# Tuning a minibinder against Coxiella burnetii oligoribonuclease

The target is oligoribonuclease from Coxiella burnetii, an enzyme that degrades very short RNAs. The site is mostly one helix, where glutamates and a lysine border a largely nonpolar patch, with a loop and an arginine nearby.

Target sequence: MDFSDDNLIWLDLEMTGLDPERDRIIEIATIVTNSHLDILAEGPAFAIHQPDKLLTAMDNWNTSHHTASGLLERVKNSSVDEVEAETLTLAFLEKYVSAGKSPLCGNSVCQDRRFLSRYMPRLNQFFHYRHLDVTTLKILAQRWAPQIAAAHIKESQHLALQDIRDSIEELRYYRAHLLNLSK

Starting binder: SFAREVRNNRDLLSALSEALSAYYAFKKRKGGFDESHLDEFAEELREKLREKFSKRLSPEEIEKVLEYAMKVVRRLQ

Here is the predicted structure of the unmutated complex.
Amino acid sequence: MDFSDDNLIWLDLEMTGLDPERDRIIEIATIVTNSHLDILAEGPAFAIHQPDKLLTAMDNWNTSHHTASGLLERVKNSSVDEVEAETLTLAFLEKYVSAGKSPLCGNSVCQDRRFLSRYMPRLNQFFHYRHLDVTTLKILAQRWAPQIAAAHIKESQHLALQDIRDSIEELRYYRAHLLNLSK
Amino acid sequence: SFAREVRNNRDLLSALSEALSAYYAFKKRKGGFDESHLDEFAEELREKLREKFSKRLSPEEIEKVLEYAMKVVRRLQ
């Protein structure tokens, strides 16, 4: 049985920009692992429809990257709004962990938390308020063990599901090479 | 919208969760999923939802969850 309150929910969002007051979520994905980082299930990934006016207002960096990844086209063609994406994500997660038990896991997840709090409040409440942020370990590796940090090669594809898989693999890398675990 | 109703009702959310889990189990058991499976899956799902939720959801609510789940499943194709 894969259900456990020790399971970890990994999340990534893509957004039109960095300001939750002005910007919107355009992609969401989740993956559930056990506490040992074995993937139990990959959840649905949604491109979330947004109005054309909002999409054309993106800065050059966001426009370029979301066009290159194919996300912008998927967003324009999507029939899924924020409420449906939230609902289907919750329906997926309910089979794996109780509400309020998992920290929010990923890279630089404080930013994701800000958008969830504003636009997906029920999903936001499903996570414990704590974070498992792999970027913390990245920051430490760069300062304490730069050769270890440099040996991990990672290029973001700016697609939420693949970026989650990369976050999980990055944490596995630090477990093996940065953290001194006696067994 | 019905998505909003489901989000706000624990029993509807649980039923939708069961439906999606059933879809993935069905897909694994059949070695894939395509349009030829839609009717068989819908009937299997209806029976499962009735068995598990008849004391928590009305027959109308069960049919609404079934219809919504099948819409989602079709979109996944």

All structures and binding outcomes here are computed, not measured. The binder has 77 residues, so every higher residue number below belongs to the target. Each step mutates the template, meaning the best design so far.

## Step 1: Valine 6 to isoleucine, serine 21 to aspartate

Problem: If the template acquires both mutations, which way does binding move?

Solution: Probably nowhere; predicted binding stays flat. Ile6 rests on target Thr87 as valine does. Asp21 adds a salt bridge to its contact with target Lys95, without a net benefit.

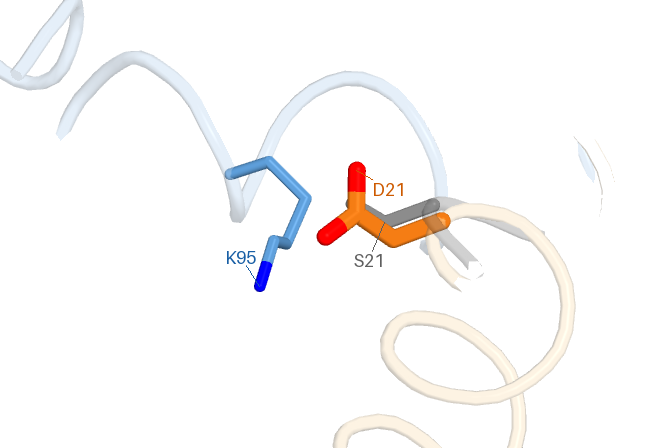
Serine 21 to aspartate beside target Lys95, with the old side chain gray, the new one orange and the target blue. The close-ups each come from a single predicted structure, whose polar contacts are dashed; the text follows the consensus of the predictions, so the two can differ.

## Step 2: Serine 21 to aspartate

Problem: True or false: with only serine 21 to aspartate, the variant and template bind about equally?

Solution: False; the variant is predicted to bind worse. Asp21 touches target Lys95 with no salt bridge this time. Elsewhere, binder Tyr68 and Arg75 lose their packing against Glu84 and Val80, which may explain the drop.

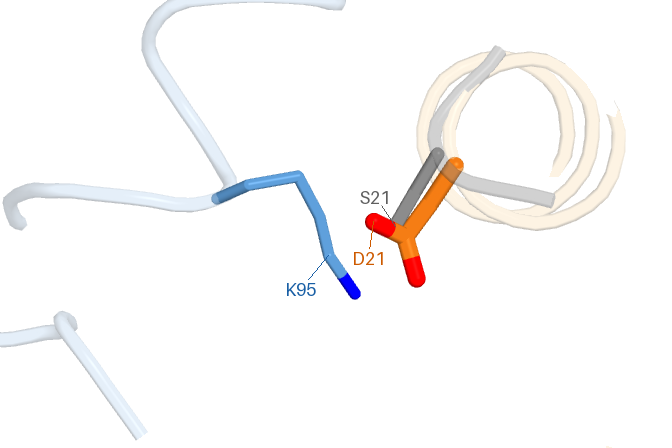
Serine 21 to aspartate, with target Lys95.

## Step 3: Serine 21 to alanine

Problem: Serine 21 to alanine makes a better binder. Agree or disagree?

Solution: Disagree; modelled binding is about equal. Alanine still touches target Lys95 while other contacts rearrange, suggesting that the serine hydroxyl is dispensable.

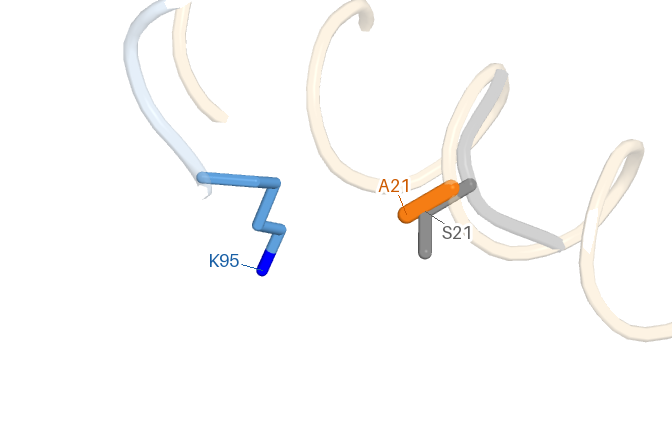
Serine 21 to alanine, with target Lys95.

## Step 4: Arginine 7 to lysine

Problem: Is arginine 7 to lysine an upgrade?

Solution: No, it is a predicted downgrade. Lysine keeps the salt bridge to target Glu86, but its packing moves from Glu86 and Arg122 to Val83 and Thr87. Binder Ser14 also loses its hydrogen bond to Glu94. Positive charge alone seems insufficient here.

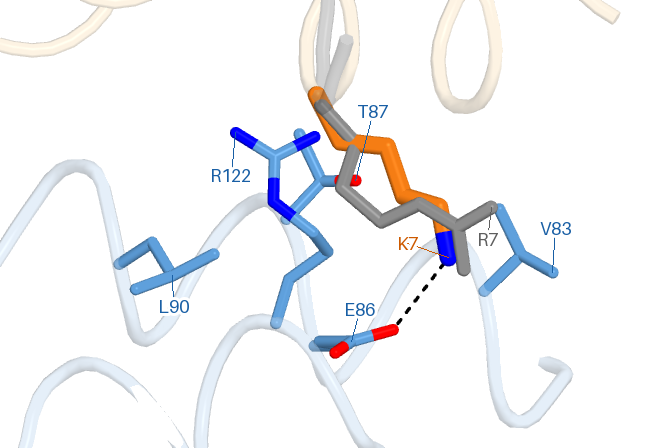
Arginine 7 to lysine among target Val83, Glu86, Thr87 and Arg122.

## Step 5: Serine 17 to tyrosine

Problem: How does serine 17 to tyrosine affect affinity?

Solution: Predicted affinity falls sharply. Ser17 nestles against target Ala91 and Lys95 and hydrogen-bonds to the Ala91 backbone. With tyrosine, the binder cannot be placed reliably, perhaps because a ring will not fit so close to the target helix.

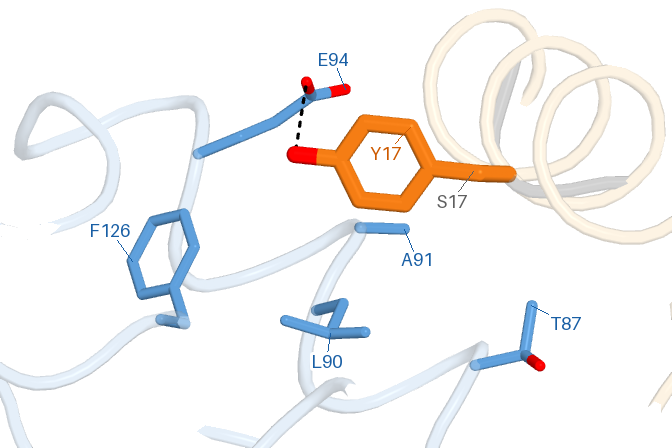
Serine 17 to tyrosine near target Leu90, Ala91 and Glu94, with the old binder laid onto the new pose.

## Step 6: Asparagine 8 to aspartate

Problem: If the template takes on asparagine 8 to aspartate, where does binding go?

Solution: Upward, by prediction. A hydrogen bond to target Arg122 becomes a salt bridge with added packing. Aspartate offers nearly the same shape plus a complementary charge, which likely explains the gain. This variant replaces the starting design as the template.

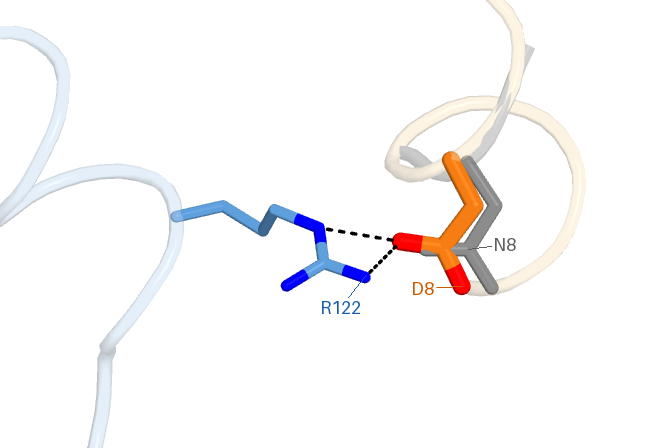
Asparagine 8 to aspartate, with target Arg122.

## Step 7: Valine 6 to isoleucine

Problem: True or false: valine 6 to isoleucine leaves binding about the same?

Solution: True, as modelled. Either side chain leans on target Thr87, and the extra carbon appears to add little. Valine stays.

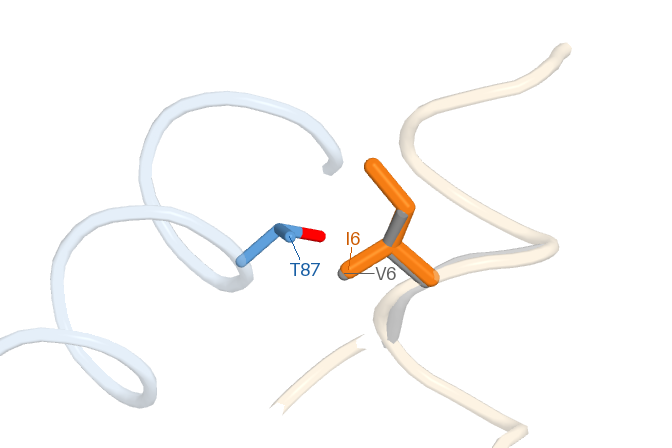
Valine 6 to isoleucine, with target Thr87.

## Step 8: Serine 17 to glutamate

Problem: Serine 17 to glutamate improves on the template. Agree or disagree?

Solution: Disagree; predicted binding is far worse. Serine's bond to the target Ala91 backbone gives way to an uncertain binding arrangement. Glutamate is probably too long, and may also repel neighboring Glu94.

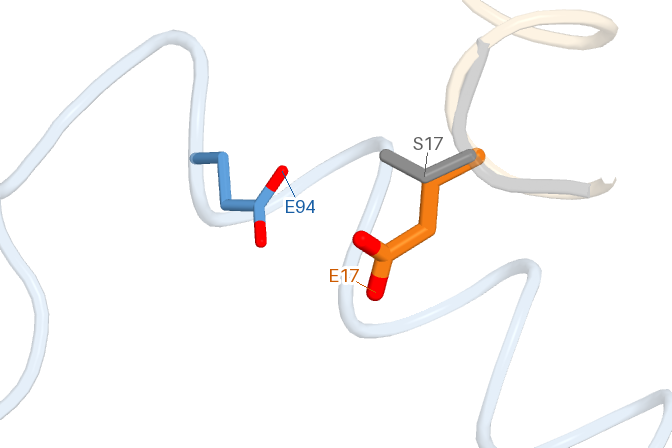
Serine 17 to glutamate near target Glu94, with the old binder superimposed on the new pose.

## Step 9: Serine 17 to asparagine

Problem: Does serine 17 to asparagine upgrade the template?

Solution: No, it is a large predicted downgrade. Serine fits against target Ala91, Glu94 and Lys95, whereas the variant finds no dependable placement. Asparagine is neutral and can hydrogen-bond, so size or geometry is the likelier trouble.

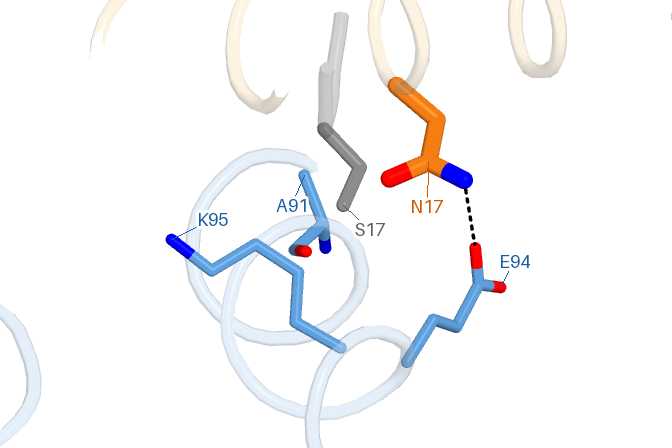
Serine 17 to asparagine, with target Ala91, Glu94 and Lys95.

## Step 10: Serine 21 to aspartate, lysine 64 to arginine

Problem: What do these mutations together do to affinity?

Solution: Computed affinity rises slightly, and both enter the template. Asp21 settles against target Lys95, which serine only grazes in the previous template. Neither lysine nor arginine at binder position 64 makes a steady target contact. Credit cannot be assigned, especially since Asp21 alone fares worse in step 2.

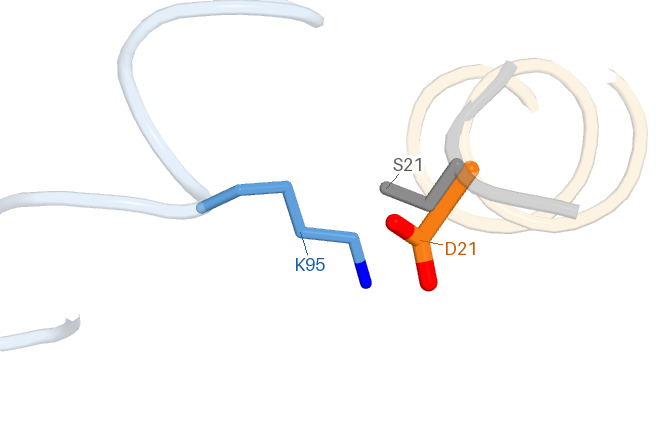
Serine 21 to aspartate, with target Lys95.

## Step 11: Serine 17 to asparagine

Problem: If the updated template acquires serine 17 to asparagine, which way does binding move?

Solution: Steeply downward, by prediction. Serine's close fit against target Ala91 and Glu94 again gives way to an unreliable pose. The new background offers no rescue.

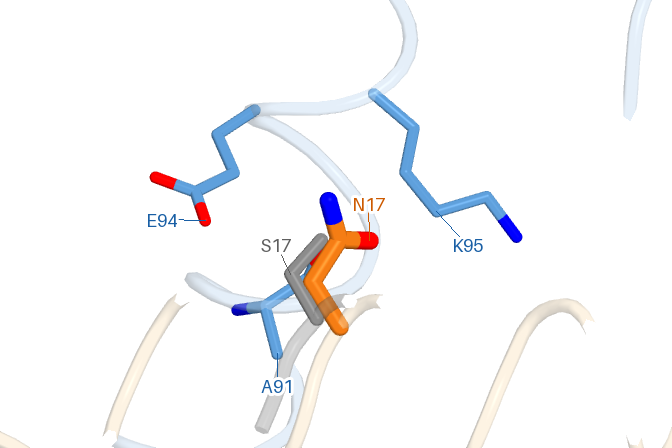
Serine 17 to asparagine beside target Ala91, Glu94 and Lys95.

## Step 12: Arginine 7 to alanine

Problem: True or false: the arginine 7 to alanine variant binds about as well as the template?

Solution: False; it is expected to bind worse. Alanine keeps contact with target Thr87 but gives up the Glu86 salt bridge and the packing against Glu86 and Arg122. Those losses apparently outweigh any relief from removing a positive charge near Arg122.

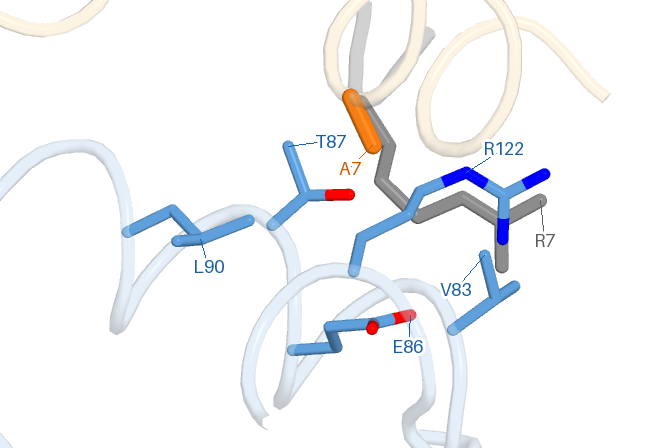
Arginine 7 to alanine among target Glu86, Thr87 and Arg122.

## Step 13: Leucine 13 to tyrosine

Problem: Leucine 13 to tyrosine gives a better binder. Agree or disagree?

Solution: Disagree; modelled binding is much worse. Tyrosine gains hydrogen bonds to target Glu94 and the Ala91 backbone, but loses leucine's contact with Leu90. The pose shifts, breaking binder Arg7's salt bridge to Glu86 and Ala3's backbone hydrogen bond to Thr87. The new bonds seem to cost the wider fit.

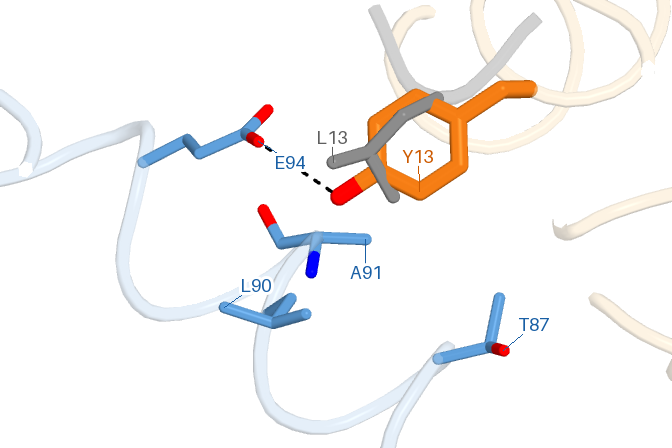
Leucine 13 to tyrosine among target Thr87, Leu90, Ala91 and Glu94.

## Step 14: Glutamate 18 to aspartate

Problem: Is glutamate 18 to aspartate an upgrade?

Solution: Yes, it is a predicted upgrade, and it joins the template. Both residues form a salt bridge with target Lys95, so the contacts do not explain the gain. Possibly the shorter side chain gives up less freedom on binding.

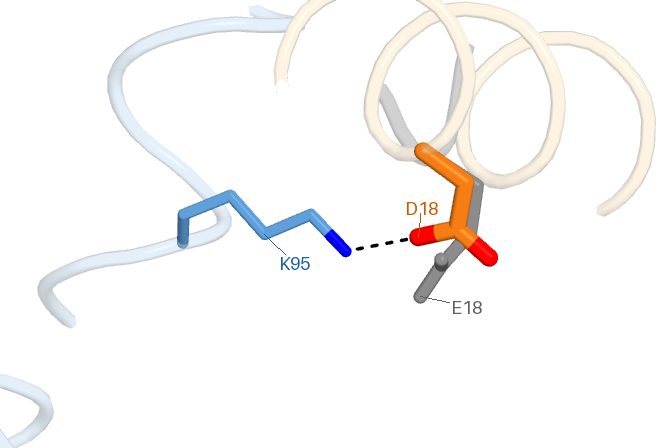
Glutamate 18 to aspartate, with target Lys95.

## Step 15: Serine 14 to lysine, tyrosine 68 to phenylalanine

Problem: How does affinity respond to this pair?

Solution: Predicted affinity decreases. Lys14 forms a salt bridge with target Glu94, which serine only brushes. Phe68 packs against Glu84 and now Leu88, but lacks the hydroxyl that bonds to Glu84. That loss may matter, though neither mutation is tested alone.

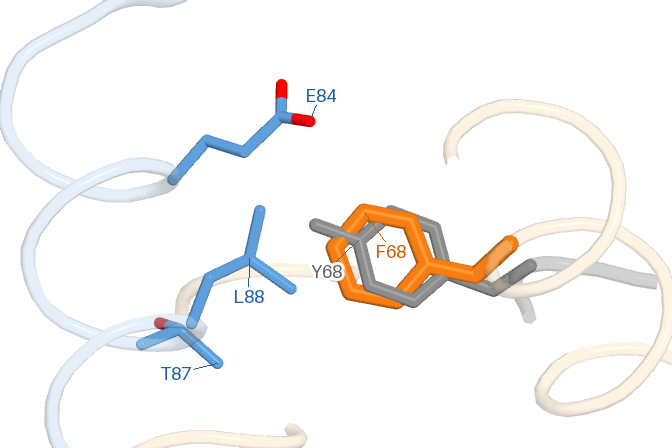
Tyrosine 68 to phenylalanine, with target Glu84, Thr87 and Leu88.

## Step 16: Arginine 7 to glycine

Problem: If the template acquires arginine 7 to glycine, where does binding head?

Solution: Far downward, as computed. The salt bridge to target Glu86 disappears, and glycine scarcely reaches Thr87 or Arg122. Its flexibility may also weaken the binder's first helix, which would fit a larger loss than alanine's.

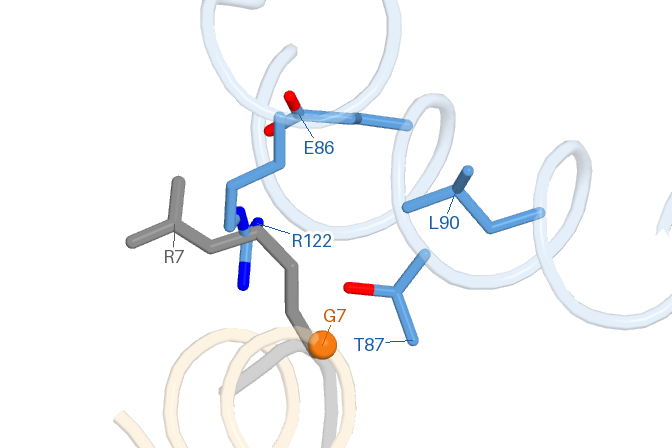
Arginine 7 to glycine among target Glu86, Thr87, Leu90 and Arg122.

## Step 17: Serine 14 to asparagine, arginine 75 to leucine

Problem: True or false: this double mutant and the template bind about equally?

Solution: False; the variant is predicted to bind far worse, and its pose is too uncertain to interpret. In the template, Ser14 skims target Glu94, while Arg75 lies against Val80 and pairs with Glu84. Leucine cannot form that salt bridge, but either mutation could be responsible.

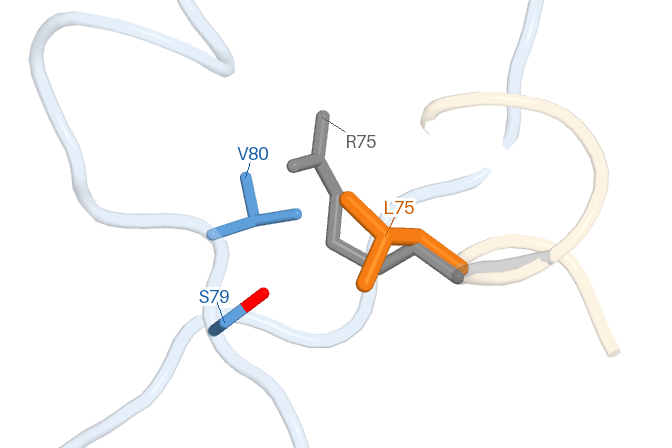
Arginine 75 to leucine near target Ser79 and Val80, with the old binder overlaid on the new pose.

## Step 18: Arginine 75 to glutamate

Problem: Arginine 75 to glutamate strengthens binding. Agree or disagree?

Solution: Disagree; predicted binding weakens. The contact with target Val80 goes, and the Glu84 salt bridge turns into a meeting of like charges. Binder Lys71 pairs with Glu84 instead, apparently without making up the loss.

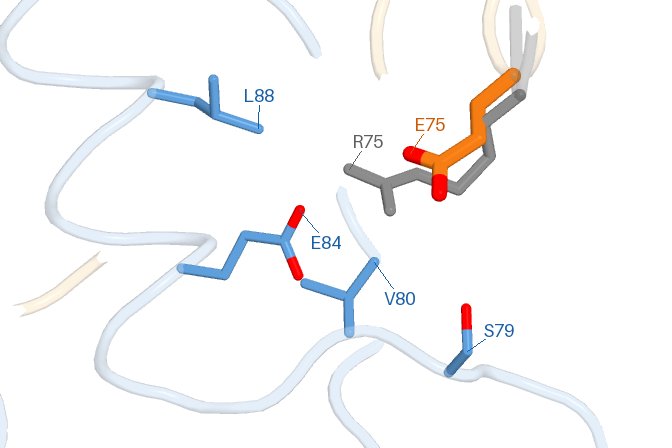
Arginine 75 to glutamate among target Ser79, Val80, Glu84 and Leu88.

## The final design

The best design is the template from step 14, predicted to bind far better than the start. It carries asparagine 8 to aspartate, glutamate 18 to aspartate, serine 21 to aspartate and lysine 64 to arginine.

Final sequence: SFAREVRDNRDLLSALSDALDAYYAFKKRKGGFDESHLDEFAEELREKLREKFSKRLSPEEIERVLEYAMKVVRRLQ

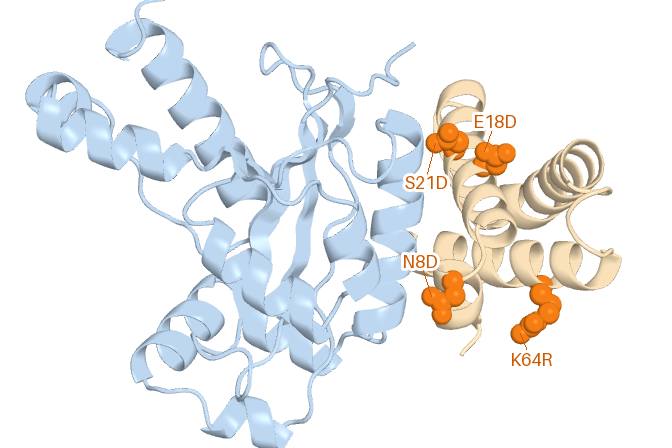
The final complex, with the target pale blue, the binder pale orange and side chains that differ from the start as orange spheres.

## What this target wants

The predictions favor matched charges around a closely fitted center. On the binder, that means aspartates at 8 and 18, facing target Arg122 and Lys95, and arginines at 7 and 75, facing target Glu86 and Glu84.

In the center, they favor a small serine at binder position 17, bonded to the Ala91 backbone, and leucine at 13 against Leu90 and Ala91. Binder Ala3, Arg4, Leu16 and Val72 add packing but go untested. Tyr68 looks worth keeping for its bond to Glu84, though the evidence comes from a paired mutation. Position 6 accepts valine or isoleucine, while position 21 tolerates alanine and responds to aspartate according to context.

The predictions argue against enlarging Ser17, putting tyrosine at 13, replacing Arg7 even with lysine, or reversing the charge at 75.